Binder variants against the MIP18 family-like domain-containing protein

Target, the MIP18 family-like domain-containing protein: MDIRELAIHQLKTVIDPELGINVVDLGLIYRLQIQDGQIDVLMTLTTPGCPLHDSIAGGVKRALEQIDGIHDVRVQVTWNPPWTPKRMSEEALRQLGYFA

Starting minibinder: SRIERELMRIAREEIEAAPRYSYKLLVRVIMRFGRALARNGMPTRRRFEKLLEVLKSDKYLDEFKRIIESPKAREELLRFFREIARRLLQ

Predicted structure:
């Protein structure tokens, strides 16, 4: 499994606790850049300005830090562009019908 | 109908509980609508198709965005979700 696939696998372990869907399937990851043992993540959240967002971003950082060969993870949260449900994967949409 | 009343009870609860209006409100209501439809026997394939029609539709997403920025957002959200509830039950 290459490093990018492993990073996506780790990101799928991070769940938005209010929707119960992982951050990748929600389409919250805007950019994932991996170079020289460093990962830079640009991500958003489903609600702009919510003070509880630090827990999800912190989960992203921790999940990626578990990858062998990664020594620095930097996570930036943005609301531009704002998230919409169109970014949700087909798997996320299926889960809305089954899991909630 | 009884099912439509259940769906509107869900929409009212989510609107009242939301600390702010965002696309999270839309997804939460649609998620709970899906669960209610399942409890009332709607087959999974039909349920998925109906929910996708809402969540991937520029029409519904653009209207939702306009509504939550409106000074009359609460009234307009109730009408919006009633229209969606009726569409899902067709």
């Amino acid at each position: 499994m290459d490093i990018r696939e492993l990073a996506i696998h780790q990101l799928k372990t991070v769940i938005d606790p209010e929707l119960g869907i992982n951050v990748v399937d929600l389409g919250l990851i805007y950019r994932l850049q991996i170079q020289d043992g460093q990962i830079d993540v640009l991500m958003t959240l489903t609600t702009p300005g919510c003070p509880l967002h630090d827990s999800i971003a912190g989960g992203v950082k921790r999940a990626l830090e578990q990858i062998d060969g990664i020594h620095d993870v930097r996570v930036q949260v943005t609301w531009n562009p704002p998230w919409t449900p169109k970014r949700m994967s087909e798997e996320a949409l299926r889960q809305l019908g089954y899991f909630a | 109908s009884r099912i439509e009343r259940e769906l509107m009870r869900i929409a009212r609860e989510e609107i009242e509980a939301a600390p702010r209006y965002s696309y999270k409100l839309l997804v939460r209501v649609i998620m709970r609508f899906g669960r209610a439809l399942a409890r009332n026997g709607m087959p999974t394939r039909r349920r998925f198709e109906k929910l996708l029609e809402v969540l991937k539709s520029d029409k519904y997403l653009d209207e939702f965005k306009r509504i939550i920025e409106s000074p009359k957002a609460r009234e307009e959200l109730l009408r919006f979700f009633r229209e969606i509830a009726r569409r899902l039950l067709q």

All structures and effects on binding described here are computed predictions, plausible but unmeasured.

The first variant carries the binder edit p.Lys24Ala, and predicted binding improves. In helix 2, Lys24 forms a salt bridge with target Glu18 and a hydrogen bond with target Thr46. Alanine only packs against Glu18, while binder Arg28 gains contact with target Leu19. Accommodating lysine may cost more than its polar bonds return. This variant becomes the parent sequence.

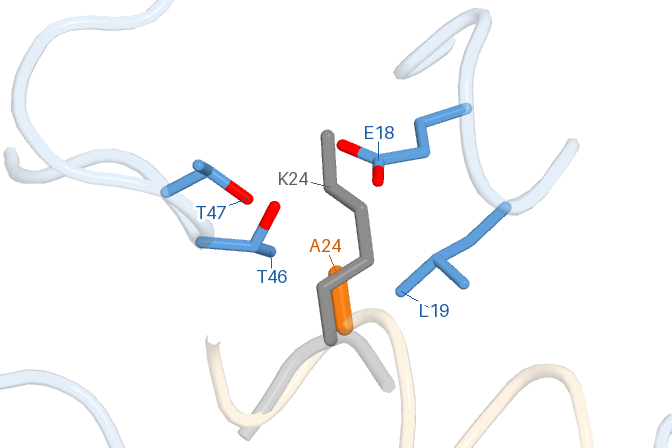
The p.Lys24Ala site with target Glu18, Leu19, Thr46 and Thr47, showing the old side chain in gray, the new in orange and target residues in blue. These views use one predicted model apiece and draw its polar contacts as dashes; the text goes by what most predictions agree on, which may be fewer bonds.

The predicted affinity conferred by p.Lys72Arg roughly equals that of the parent sequence. Neither side chain makes lasting contact with the target from this loop, and lysine stays.

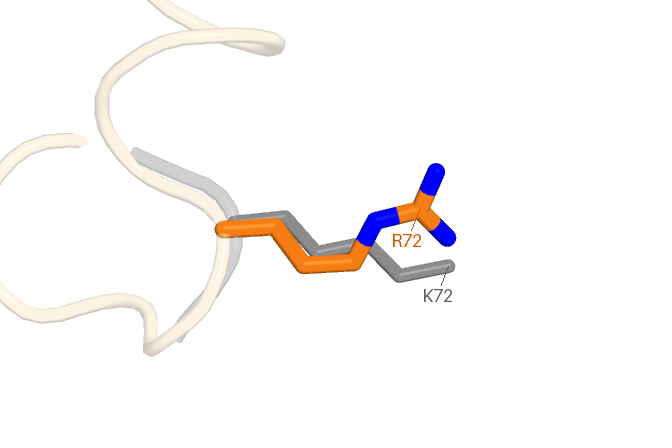
The p.Lys72Arg site, with no target residue near enough to draw.

Consider p.Val27Ile, which lowers computed affinity relative to the parent sequence. In helix 2, Val27 sits among target Leu19, Pro85, Met88 and Leu96. Isoleucine loses Met88, and binder Arg28, Leu55 and Lys56 also lose some packing, suggesting that the extra methyl group disturbs a close fit. Valine is retained.

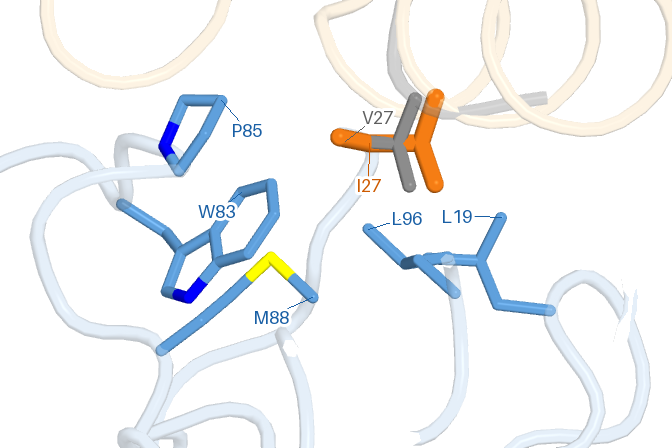
The p.Val27Ile site with target Leu19, Trp83, Pro85, Met88 and Leu96.

The edit p.Val27Leu seems to hurt modelled binding. Leucine keeps target Leu19 and Met88 but loses Pro85 and Leu96, and binder Ala24 no longer meets target Glu18. This hydrophobic site appears to select for size and shape, and the edit is dropped.

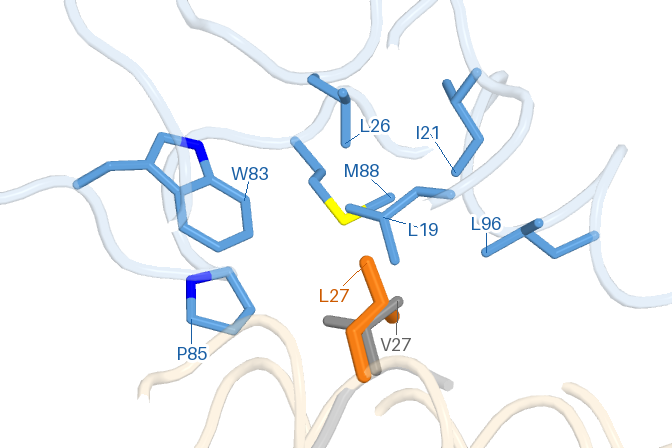
The p.Val27Leu site with target residues including Leu19, Pro85, Met88 and Leu96.

For predicted binding, p.Thr44Tyr is of little consequence. The loop threonine only grazes target Tyr98, whereas tyrosine lies against both Gly97 and Tyr98. The added contact brings no clear benefit, so the parent sequence stands.

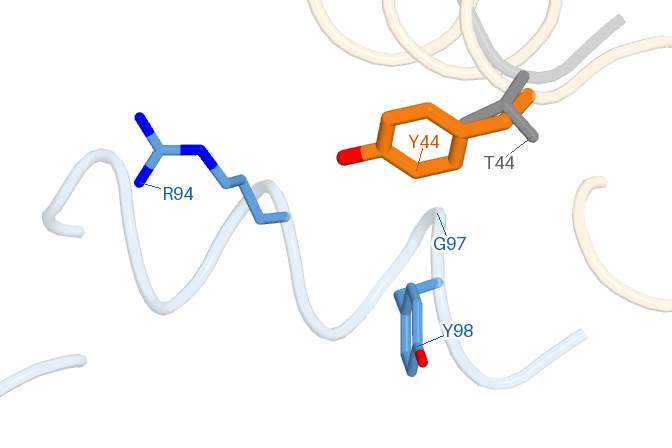
The p.Thr44Tyr site with target Arg94, Gly97 and Tyr98.

With p.Pro43Leu, computed binding improves. The loop proline has no stable target contact, and leucine merely brushes target Leu96. Elsewhere, binder Met31 gains target Ile21, and binder Phe48 and Leu52 gain Leu96, although other contacts lapse, including a hydrogen bond from binder Arg47 to target Gly97. Removing the rigid proline may let neighboring hydrophobic residues settle better. The edit joins the parent sequence.

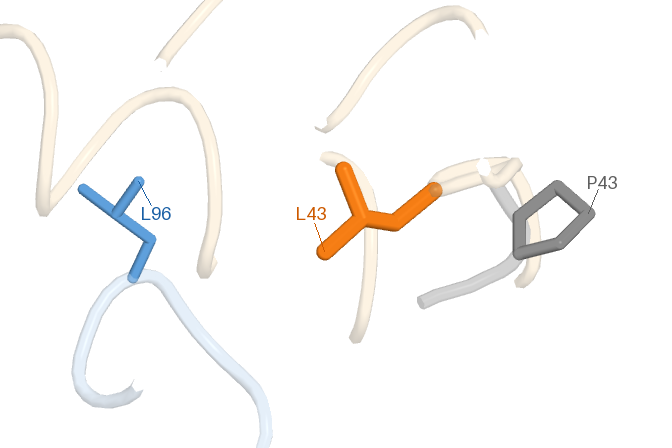
The p.Pro43Leu site with target Leu96.

The expected affinity with p.Lys56Arg is about that of the parent sequence. In helix 3, Lys56 hydrogen-bonds to the backbone of target Lys86 and Met88 and rests against Lys86 and Leu93. Arginine keeps only the Leu93 contact, so those bonds seem dispensable when a long, positive side chain remains. Lysine is kept.

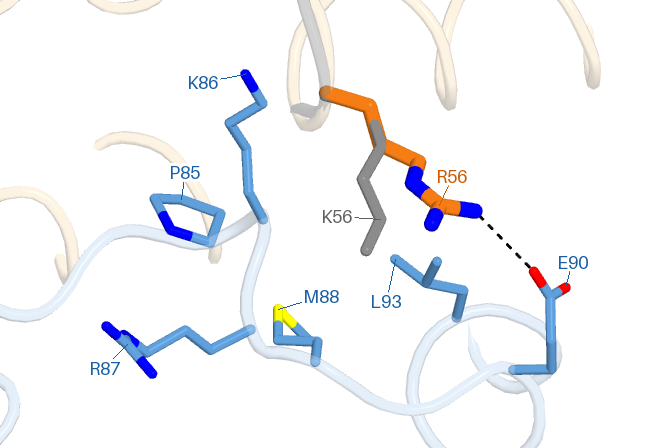
The p.Lys56Arg site with target residues including Lys86, Met88, Glu90 and Leu93.

Consider p.Leu55Asp, for which predicted affinity falls far below that of the parent sequence. Leu55 in helix 3 packs against target Pro85, while aspartate only skims Pro85, Lys86 and Leu96. Binder Met31, Phe48 and Leu52 also lose hydrophobic contacts. Burying a charge against this nonpolar surface is probably costly, and the edit is rejected.

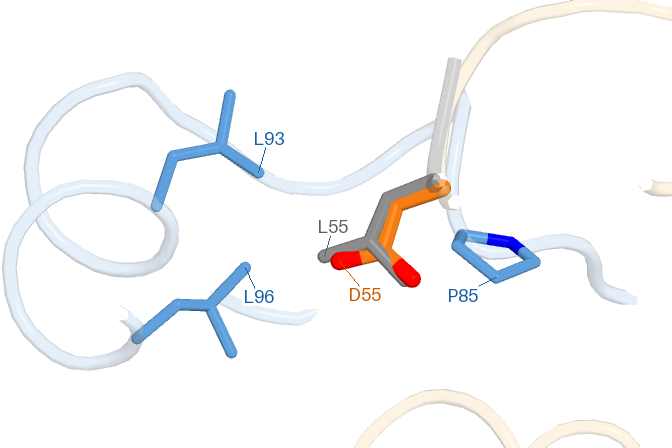
The p.Leu55Asp site with target Pro85, Leu93 and Leu96.

The edit p.Arg20Val seems not to matter for modelled binding. The loop arginine contacts target Thr47 and Gly49, and valine keeps Thr47 alone. Neither length nor charge appears necessary here, and the parent sequence is unchanged.

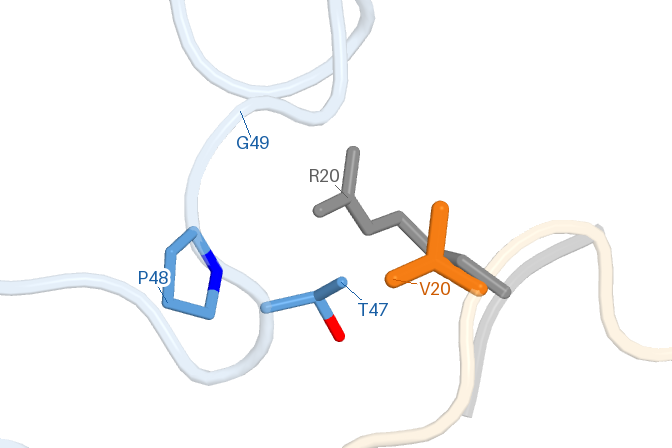
The p.Arg20Val site with target Thr47, Pro48 and Gly49.

For computed binding, p.Ser22Asn is essentially neutral. Both residues hydrogen-bond to target Thr47 from the binder loop, which may explain the tolerance, although asparagine lacks serine's packing there. Contacts elsewhere show both gains and losses. Serine stays.

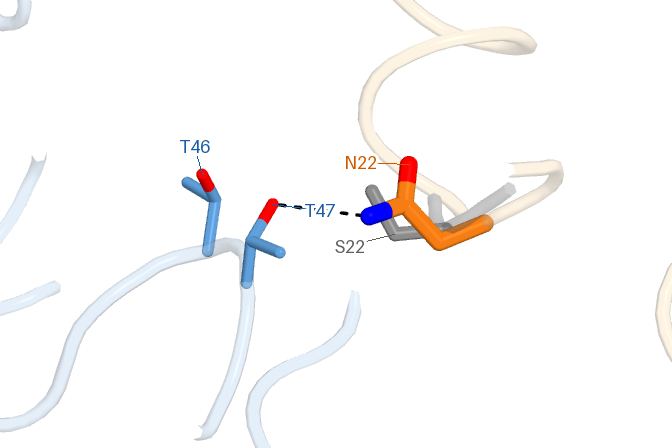
The p.Ser22Asn site with target Thr46 and Thr47.

With p.Val27Ser, predicted binding worsens sharply. Serine holds on to target Leu19 but gives up valine's contacts with Pro85 and Met88, and binder Ala24, Leu52 and Lys56 lose packing too. Taken with isoleucine and leucine, this suggests that the site needs a side chain both compact and nonpolar. Valine remains.

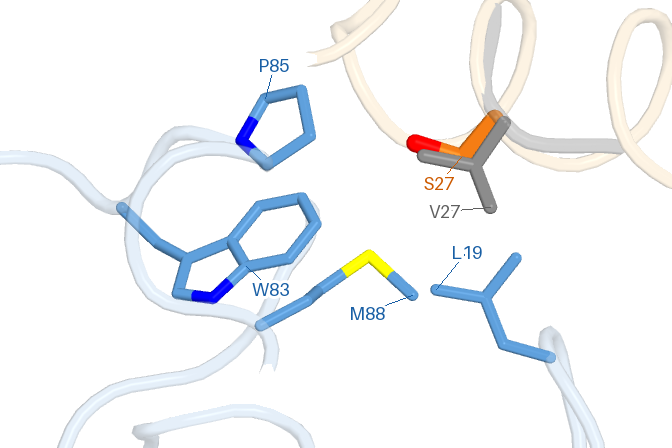
The p.Val27Ser site with target Leu19, Trp83, Pro85 and Met88.

The computed affinity conferred by p.Leu52Val exceeds that of the parent sequence. Leu52 in helix 3 touches target Leu93 and Leu96, whereas valine touches only Leu93. The contacts do not explain the gain. The edit is carried forward.

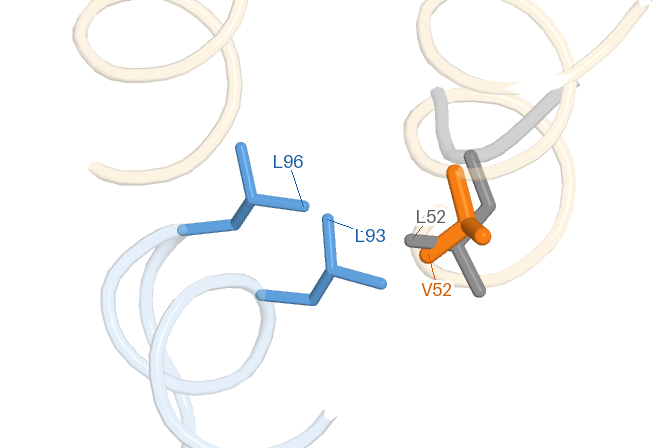
The p.Leu52Val site with target Leu93 and Leu96.

Consider p.Lys56Ile, which greatly lowers predicted affinity relative to the new parent sequence. Isoleucine maintains none of lysine's contacts with target Lys86, Met88 and Leu93. Binder Val52 also loses Leu93, and binder Arg35 loses its backbone hydrogen bond to target Leu96. Since arginine is tolerated, reach, positive charge or both probably matter. The edit is discarded.

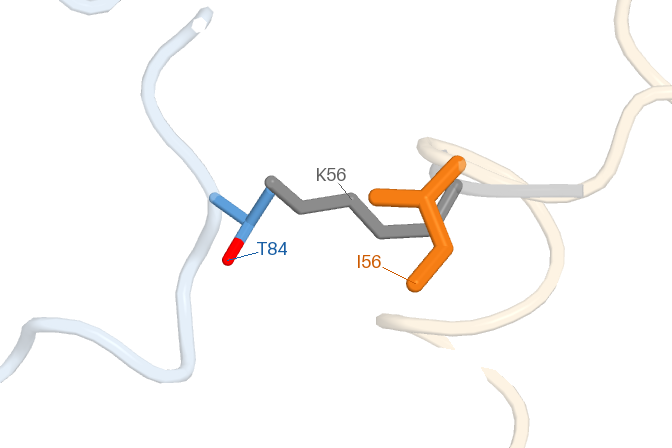
The p.Lys56Ile site with target Thr84, the old binder overlaid on the new pose.

The edit p.Tyr23Phe seems to make little difference to expected binding. From helix 2, either ring lies against target Trp83, Thr84 and Pro85, so the hydroxyl appears unnecessary. The parent sequence keeps tyrosine.

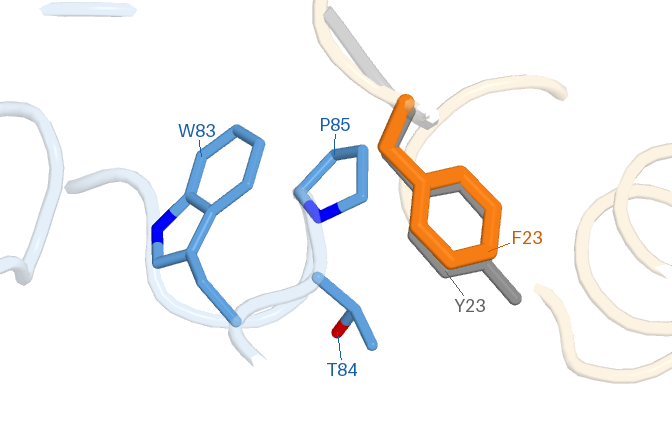
The p.Tyr23Phe site with target Trp83, Thr84 and Pro85.

For modelled binding, p.Val29Ile is inconsequential. Although this position lies in helix 2, neither residue consistently engages the target, and the edit is not adopted.

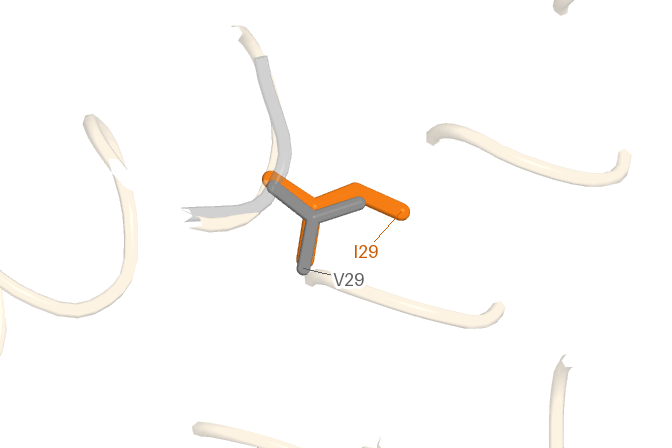
The p.Val29Ile site, with no target residue near enough to draw.

With p.Arg28Val, predicted binding holds. In helix 2, Arg28 hydrogen-bonds to the backbone of target Glu18 and leans on Leu19. Valine preserves only the Leu19 contact, implying that the bond contributes little overall. Arginine stays.

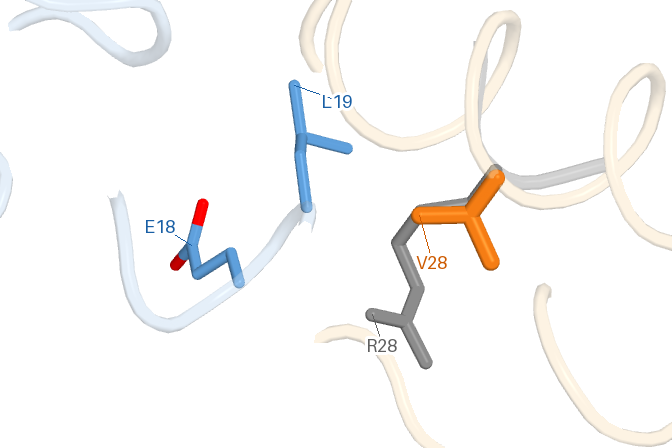
The p.Arg28Val site with target Glu18 and Leu19.

The computed affinity conferred by p.Tyr23Lys trails far behind that of the parent sequence. Lysine still contacts target Trp83, Thr84 and Pro85 and adds a hydrogen bond to the Trp83 backbone, so the contacts alone do not account for the loss. Given the tolerance for phenylalanine, a flat, uncharged ring probably suits this surface better than a flexible, charged chain. Tyrosine is retained.

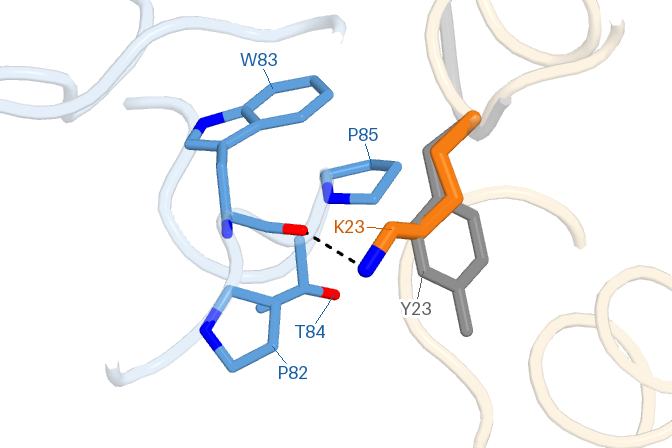
The p.Tyr23Lys site with target Pro82, Trp83, Thr84 and Pro85.

The best variant overall is p.Lys24Ala + p.Pro43Leu + p.Leu52Val. It is predicted to bind far better than the starting minibinder, and its interface is modelled with confidence.

Final sequence: SRIERELMRIAREEIEAAPRYSYALLVRVIMRFGRALARNGMLTRRRFEKLVEVLKSDKYLDEFKRIIESPKAREELLRFFREIARRLLQ

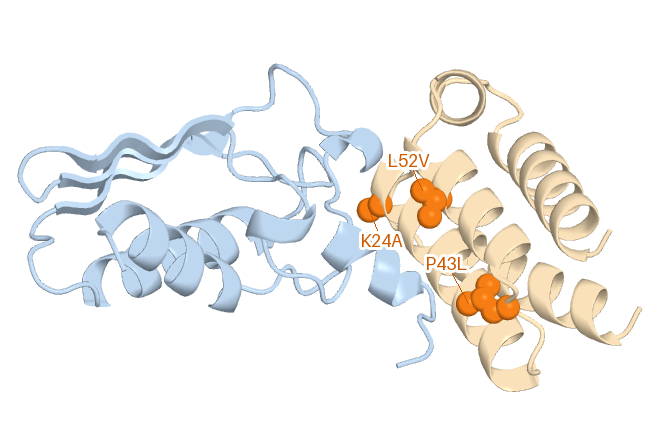
The whole final complex, with the target in pale blue, the binder in pale orange and side chains that differ from the start as orange spheres.

The predictions favor a binder that covers the target's hydrophobic surface around Leu19, Trp83, Pro85, Met88, Leu93 and Leu96, with binder positions 23, 27, 55 and 56 carrying the interface. They favor an aromatic ring at 23, valine at 27, a nonpolar residue such as leucine at 55, and lysine or arginine at 56. Around these, they prefer alanine to lysine at 24, leucine to proline at 43, and valine to leucine at 52. Binder Met31, Phe48 and Leu61 add packing and binder Asp58 forms a salt bridge with target Lys86, although no variant tests them.

Binder positions 20, 22, 28, 29, 44 and 72 tolerate the edits tried without clear gain. The changes to avoid, according to the predictions, are a charge at 23 or 55, a larger or polar side chain at 27, and a shorter, nonpolar one at 56.